# Mutating a minibinder against a pyridoxamine 5'-phosphate oxidase family protein

Target, a pyridoxamine 5'-phosphate oxidase family protein from Bacteroidota: MEDIKNLSGDVAIDKLKALAENKICLFCTFEENEIVSRPMGTQGIDDNGTIWFFSNRNSIKNIQIATDNKVYLMYADTGAQHYLSLTGHAQIVDDRKKIESLWTPLAKAWFEQGKDDPDITLIKVQPTEGHYWDTKNGKLISMIKIAAAALTGKQPDAGVHGSVKYNQ

Starting minibinder, 68 residues: MKLELIEKVYFKDNVAIELFDGKDEDGKEVIVFALAKRLKDGKILPVAMILDKDGNVLEIVKRVYDEQ

Computed backbone of the complex, before any changes:
């Protein structure tokens, strides 16, 4: 009876947005045999479930993503007793129009030159799977299956085309 | 630190996500939200957020327990 908590498609994306949009997460990257993590502010979540972050062009996390693009994101809201963990694949994206569309004044704490800071890049995260906990109702467990990433992987030419070819 | 496991789930790649309710050494209530990846050679790569009840991140650690 609790299998209704295995969300997919638009319902999973709506729940993802409710739990993660405009929130700070623990963003985990890999370096050989190490997990490296730092807090990061979620700048936006598209209707297809793609999650966007600002990042400094020269940061170590950008280098790590270029080497191993598998990431984990951990969101915690202790007041609401909601906890979300996501895995997905990250990509560094340099898109000034997208940066401008995602920009908020709060981002100035990280980029003092504002939205035109030449060191701003984007991290694009395409989530594949997540787990959601709502502990305020006791031990109720919710799991999120984010099928959108699986659908975007159906490129017929064995993946010879980049993210521009995927349905976003 | 004394911890009580609330929940544990697995991602596909031998990654465990764990949630603990606990108290720090001063008796302050905390939440520990942890990720642990098991590598092929058996090594465990842990990371955890220790949070207060207001949602503030108190500490980010690479292990949950002090192994004596």
């Amino acid at each position: 009876m609790e299998d209704i908590k295995n969300l997919s498609g638009d319902v999973a994306i709506d729940k993802l947005k409710a739990l993660a949009e405009n929130k700070i997460c623990l963003f985990c990257t890999f370096e050989e045999n190490e997990i490296v993590s730092r807090p990061m502010g979620t700048q936006g979540i598209d209707d297809n479930g793609t999650i966007w972050f600002f990042s400094n062009r020269n940061s170590i996390k950008n280098i790590q993503i270029a080497t191993d693009n598998k990431v984990y994101l951990m969101y915690a809201d202790t007041g609401a007793q909601h906890y979300l963990s996501l895995t997905g694949h990250a990509q560094i994206v340099d898109d000034r129009k997208k940066i401008e569309s995602l920009w908020t004044p709060l981002a100035k704490a990280w980029f003092e030159q504002g939205k035109d800071d030449p060191d701003i890049t984007l991290i694009k995260v395409q989530p594949t799977e997540g787990h959601y906990w709502d502990t305020k109702n006791g031990k109720l467990i919710s799991m999120i299956k984010i099928a959108a990433a699986a659908l975007t992987g159906k490129q017929p030419d064995a993946g010879v085309h980049g993210s521009v070819k995927y349905n976003q | 630190m004394k911890l009580e496991l609330i929940e544990k789930v697995y991602f596909k790649d031998n990654v465990a996500i764990e949630l603990f309710d606990g108290k720090d050494e001063d008796g302050k209530e905390v939440i520990v939200f942890a990720l642990a990846k098991r590598l092929k050679d058996g090594k465990i790569l842990p990371v955890a957020m220790i949070l207060d009840k207001d949602g503030n991140v108190l500490e980010i650690v690479k292990r949950v327990y002090d192994e004596q």

The site lies mostly on the target's β-strands. Binder F11 and F33 rest on a surface that includes target Y72, M74, Y83, S85, H131 and W133. The binder's fourth strand runs from target I35 to the loop holding target T78, while binder D13 and K62 form salt bridges with target K70 and E34.

All structures and binding effects here come from computation, and none is measured. Each round mutates the template, the best design so far.

## Round 1: F11Y

Binder F11, on the first strand, lies against target Y72, S85, L86, T87 and E129 through H131. With tyrosine, the design is more likely to bind, by the model, and becomes the template.

The ring keeps most of its packing and adds hydrogen bonds to the side chains and backbone of target S85 and H131. The hydroxyl probably satisfies polar groups that phenylalanine only covers.

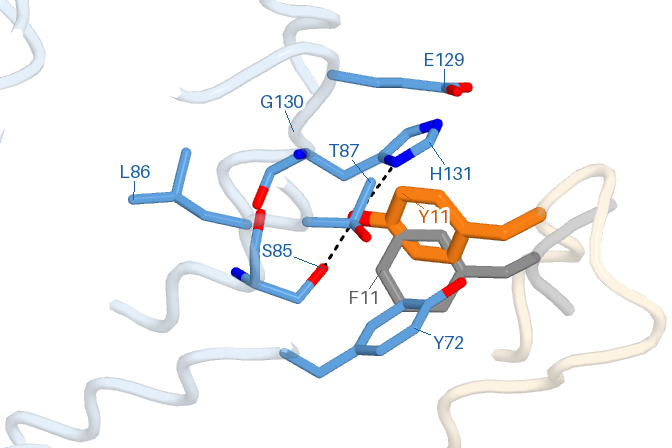
F11Y near target Y72, S85 and H131, with the old side chain gray, the new one orange and target residues blue. These views use one predicted model apiece and draw its polar contacts as dashes; some don't hold up in repeat predictions, and the text doesn't count them.

## Round 2: I31N

On the third strand, binder I31 touches target T78 and Y83. Asparagine ranks worse, so isoleucine stays.

N31 hydrogen-bonds to target Y83 but loses T78. The new bond apparently does not repay the loss of nonpolar surface beside the aromatic ring.

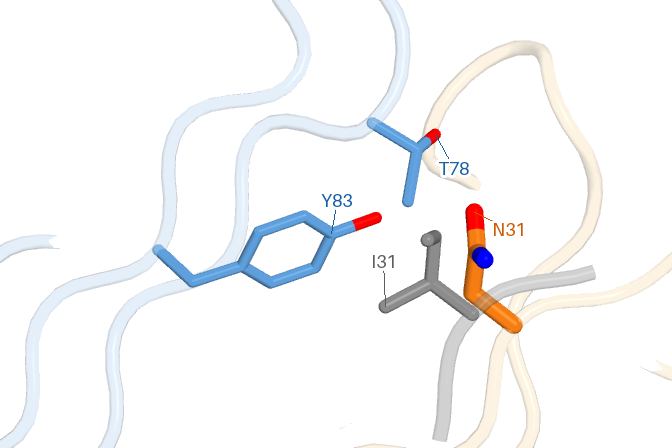
I31N beside target T78 and Y83.

## Round 3: I17V

Binder I17 reaches from the second strand to target S85 and W133. The valine variant is superior by the score and is carried forward.

V17 keeps both partners, although binder Y11 loses its bond to the backbone of target H131 and binder L39 loosens from target N33. A smaller side chain may fit more easily, but the contacts do not explain the gain.

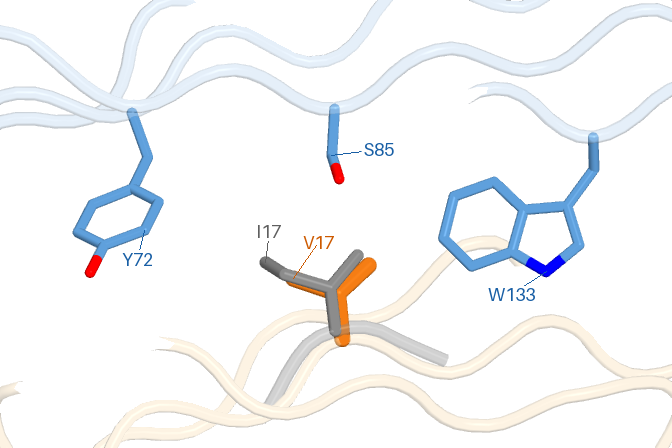
I17V among target Y72, S85 and W133.

## Round 4: F33I

Binder F33, on the third strand, spans target M74, Y83, L84, S85 and W133. Isoleucine makes binding less likely in the model and is dropped.

I33 reaches only target M74, the binder shifts, and binder M49 loses that same methionine. A broad ring seems necessary to bridge this patch.

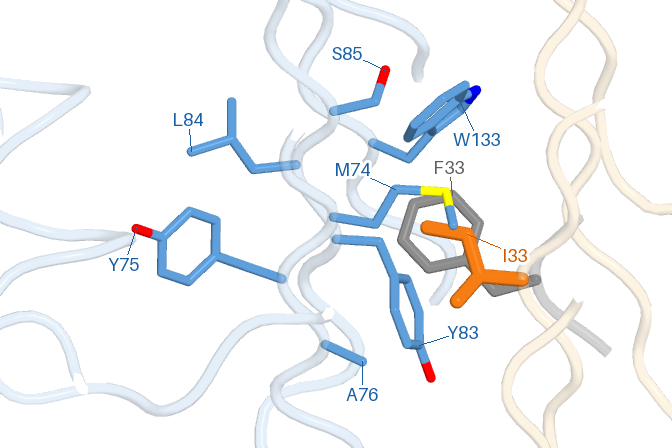
F33I with target M74, Y83, L84, S85 and W133.

## Round 5: E7S and A36K

Binder E7, on the first strand, lies along target W133 and L140, while A36, on the third, has no lasting target contact. The pair ranks better, and both mutations enter the template.

S7 stays against target W133 and hydrogen-bonds to it. K36 finds no steady partner, and binder K62 loses its bond to the backbone of target I35. A small neutral residue may suit the tryptophan better than a carboxylate, but neither mutation is tested alone, so the credit cannot be assigned.

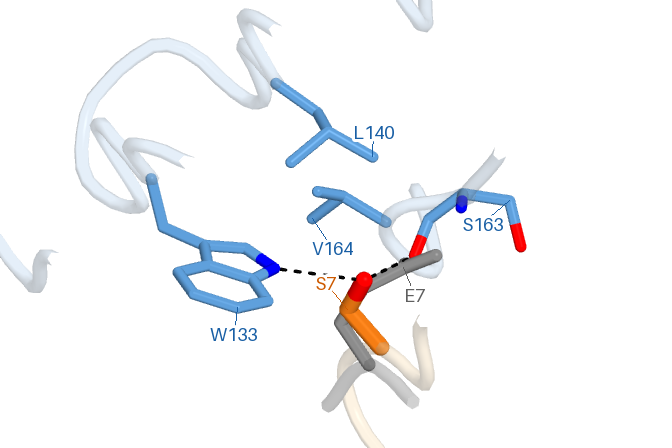
E7S near target W133, L140, S163 and V164.

## Round 6: K28N

Binder K28 sits on the third strand, clear of the target. The ranking hardly moves with asparagine, and the template stands. N28 is also out of reach, which probably explains the indifference.

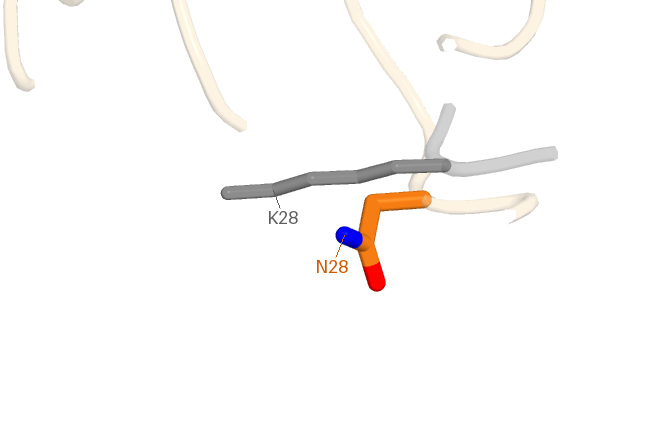
K28N, with no target residue near enough to draw.

## Round 7: K12E and L51F

Binder K12 is a loop residue without a stable partner, and L51, on the fourth strand, meets target A76 and T78. Together the mutations are inferior by the score, and neither is kept.

E12 makes a backbone hydrogen bond to target Y72. F51 retains leucine's partners, but neighboring binder D52 loses its backbone bond to target T78. The ring may disturb that loop, though the charge reversal could also contribute.

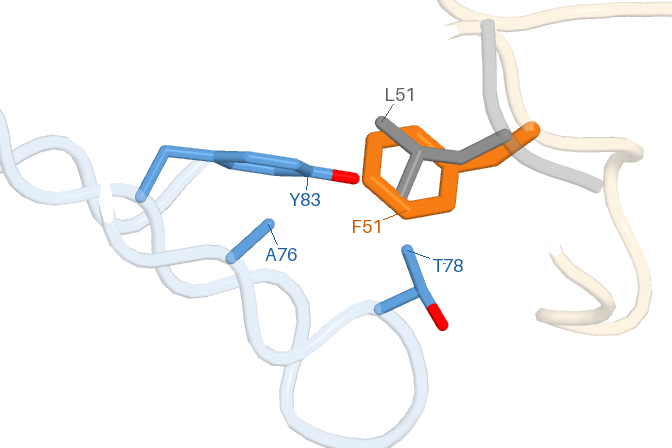
L51F beside target A76, T78 and Y83.

## Round 8: E4I

Binder E4, early in the first strand, makes no persistent target contact. Isoleucine leaves the design about as likely to bind, by the model, and is not adopted. I4 appears to find nothing on the target to bury itself against.

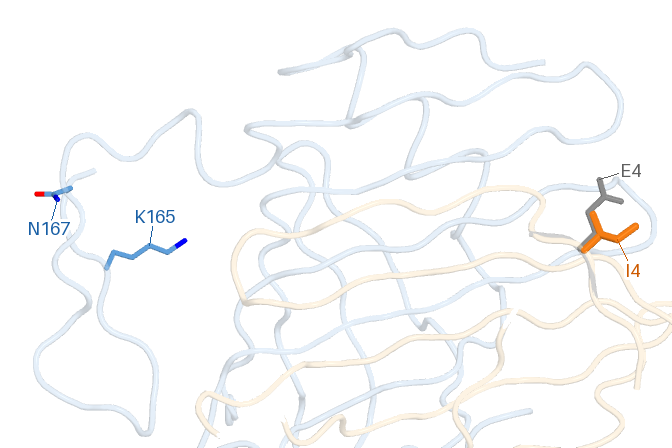
E4I with target K165 and N167.

## Round 9: L39T

Binder L39, on the third strand, only grazes target E32 and N33. Threonine ranks about level, so leucine remains. T39 just brushes target E32, suggesting that this rim position contributes little.

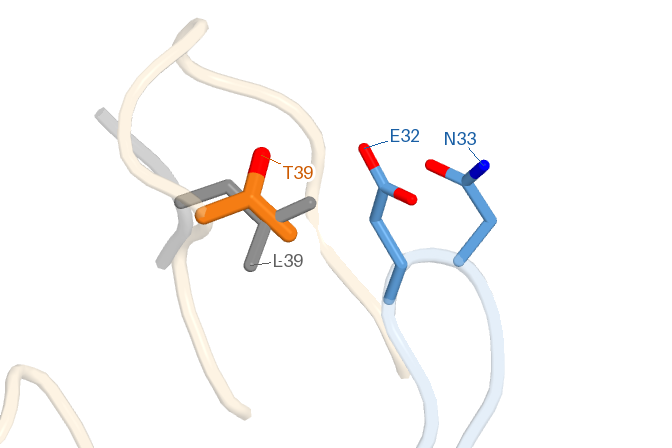
L39T next to target E32 and N33.

## Round 10: E4D and K8R

Neither E4 nor K8, both on the binder's first strand, holds on to the target. The double mutant is comparable by the score, and the template is unchanged.

D4 stays unengaged, and R8 makes only glancing contact with target K165 and Q168. Preserving charge at peripheral positions plausibly changes little.

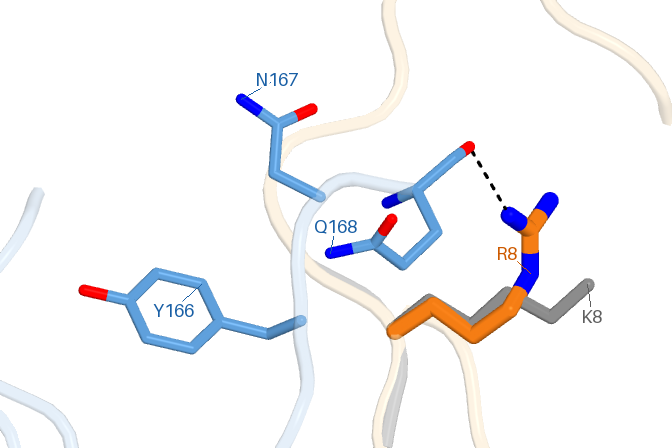
K8R near target Y166, N167 and Q168.

## Round 11: L5D

Binder L5, on the first strand, also lacks a steady target contact. With aspartate the design is far less likely to bind, by the model, and is set aside.

D5 gains no stable partner, yet the hydrogen bonds from binder S7 to target W133 and from binder D52 to target T78 disappear. Direct contacts do not explain this. Leucine may support the binder's own fold, whereas aspartate is charged and poorly suited to strands.

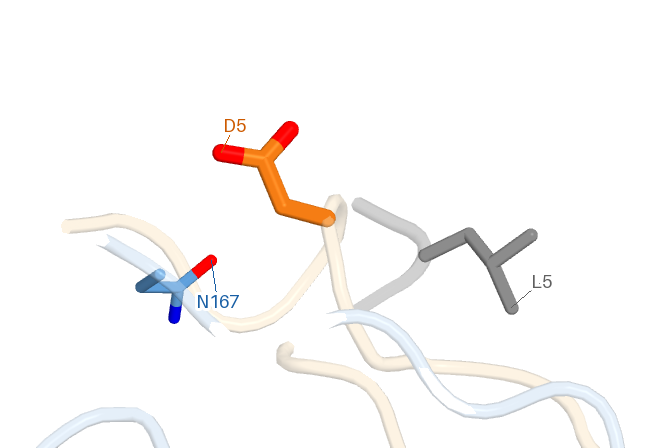
L5D near target N167, with the old binder laid onto the new pose.

## Round 12: L51N

Binder L51 rests against target A76 and T78. Asparagine ranks far worse and is discarded.

N51 loses target A76, and the backbone bond from binder D52 to target T78 breaks. A short polar amide is probably a poor cover for alanine's methyl group, leaving the adjacent loop less supported.

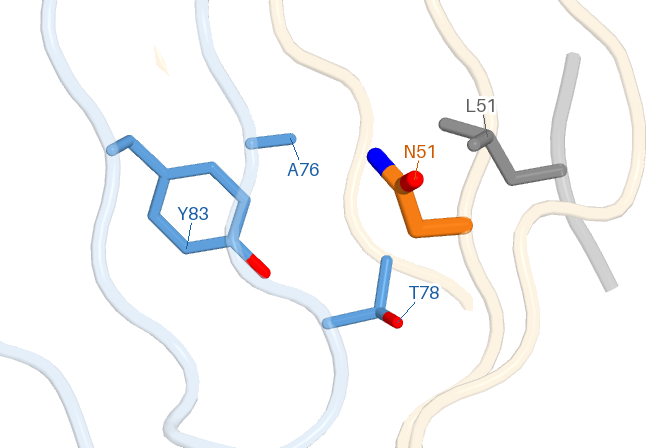
L51N with target A76, T78 and Y83.

## Round 13: L51M

Methionine now replaces binder L51 over target A76 and T78. The score is essentially unchanged, and the template keeps leucine.

M51 preserves both contacts. A flexible nonpolar chain of similar size seems able to do the same job.

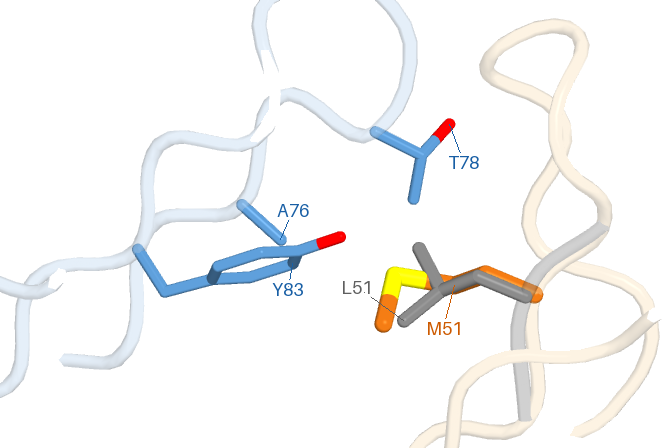
L51M facing target A76, T78 and Y83.

## Round 14: V47F

Binder V47, on the fourth strand, touches target I35. Phenylalanine is far inferior by the score, so valine stays.

F47 reaches target L26, C28, S37 and M74 as well as I35, but binder V9, Y11 and L51 lose target L140, G130 and A76, respectively. The ring may act as a wedge, gaining local contact at the expense of the wider fit.

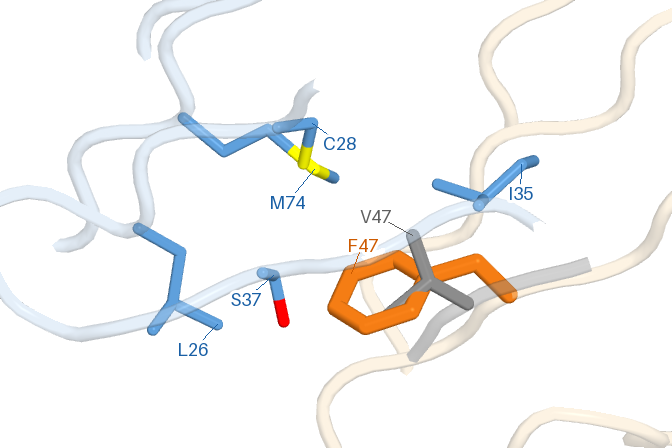
V47F among target L26, C28, I35, S37 and M74.

## Round 15: L51Y

Tyrosine takes the place of binder L51 against target A76 and T78. Modelled binding becomes far less likely, and the mutation is not retained.

Y51 touches both residues, but the binder shifts and its D52 again loses the bond to target T78. Taken together, the variants at position 51 suggest a need for moderate nonpolar bulk without a rigid ring.

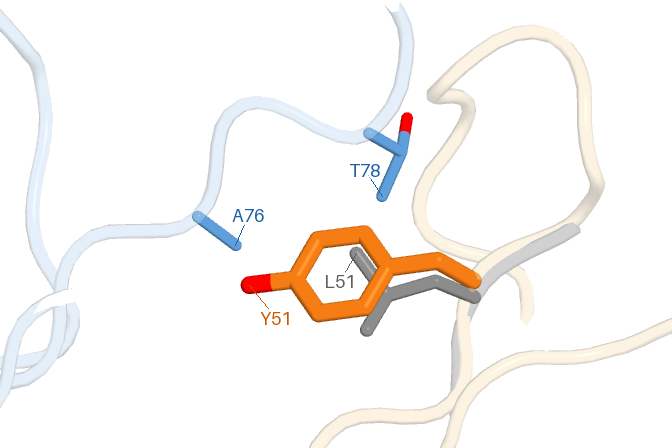
L51Y beside target A76 and T78.

## Round 16: Y11Q and I60Y

Binder Y11 hydrogen-bonds to target S85 and H131 and nestles against Y72, T87 and E129 through H131. Binder I60, on the fifth strand, touches target L26. This pair ranks far worse, and the template holds.

Q11 keeps only its contact with target Y72 and a bond to H131. Y60 adds target P39, and the binder settles differently. Losing the ring at position 11 is a likely cause, but its effect cannot be separated from that of I60Y.

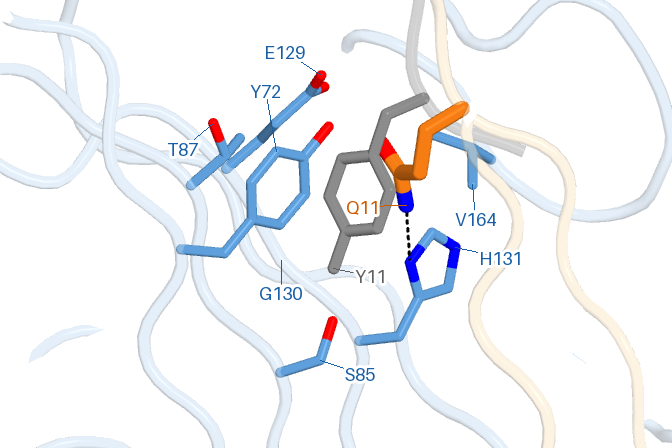
Y11Q among target Y72, S85, T87 and H131.

## Round 17: L45I

Binder L45, on the fourth strand, covers target N33, E34 and I35. Isoleucine ranks about the same and is not carried forward. I45 meets the same residues, so this spot appears to tolerate either branching pattern.

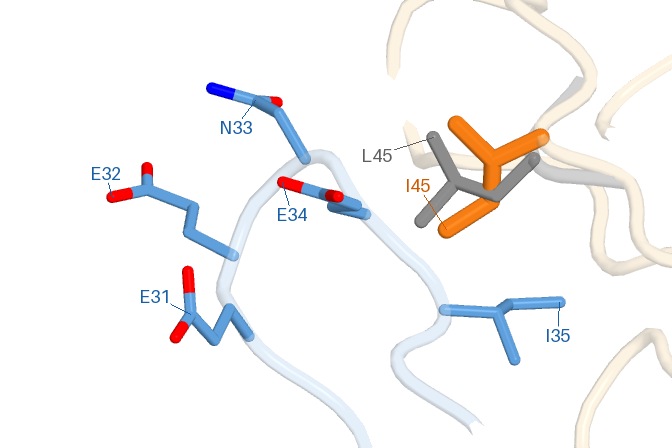
L45I along target E31 through I35.

## Round 18: L39M

Binder L39 has only light contact with target E32 and N33. By the model, methionine makes little difference to the likelihood of binding, and leucine stays. Like threonine, M39 merely skims target E32, consistent with a minor role for this position.

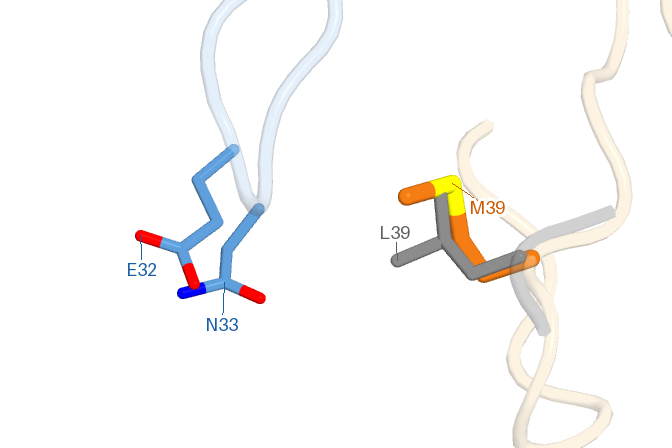
L39M near target E32 and N33.

## The final design

The best design overall is the template from round 5: MKLELISKVYYKDNVAVELFDGKDEDGKEVIVFALKKRLKDGKILPVAMILDKDGNVLEIVKRVYDEQ

It carries E7S, F11Y, I17V and A36K, ranks far better than the starting design, and has a confidently predicted interface.

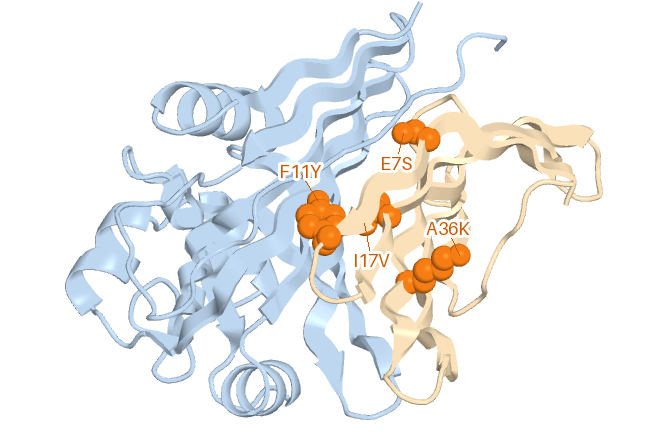
The final complex, with the target pale blue, the binder pale orange and side chains that differ from the start as orange spheres.

## What this target wants from a binder

The predictions favor aromatic anchors at binder positions 11 and 33: a tyrosine that packs while hydrogen-bonding to target S85 and H131, and a phenylalanine spanning target M74, Y83 and W133. Around them they favor modest nonpolar side chains, with valine at 17 and 47, isoleucine at 31, leucine or isoleucine at 45, and leucine or methionine at 51. Binder S7, beside target W133, is supported only in combination with K36.

At the edges, the best model retains salt bridges to target K70 and E34 and backbone hydrogen bonds to target T78. Binder positions 4, 8, 28 and 39 tolerate the substitutions tried.

The predictions argue against removing the anchor rings, putting rings at 47 or 51, using asparagine at 31 or 51, and placing aspartate at 5, even though that position has no steady target contact. An added hydrogen bond or extra packing does not by itself improve the ranking, and appears to help only when the surrounding fit survives.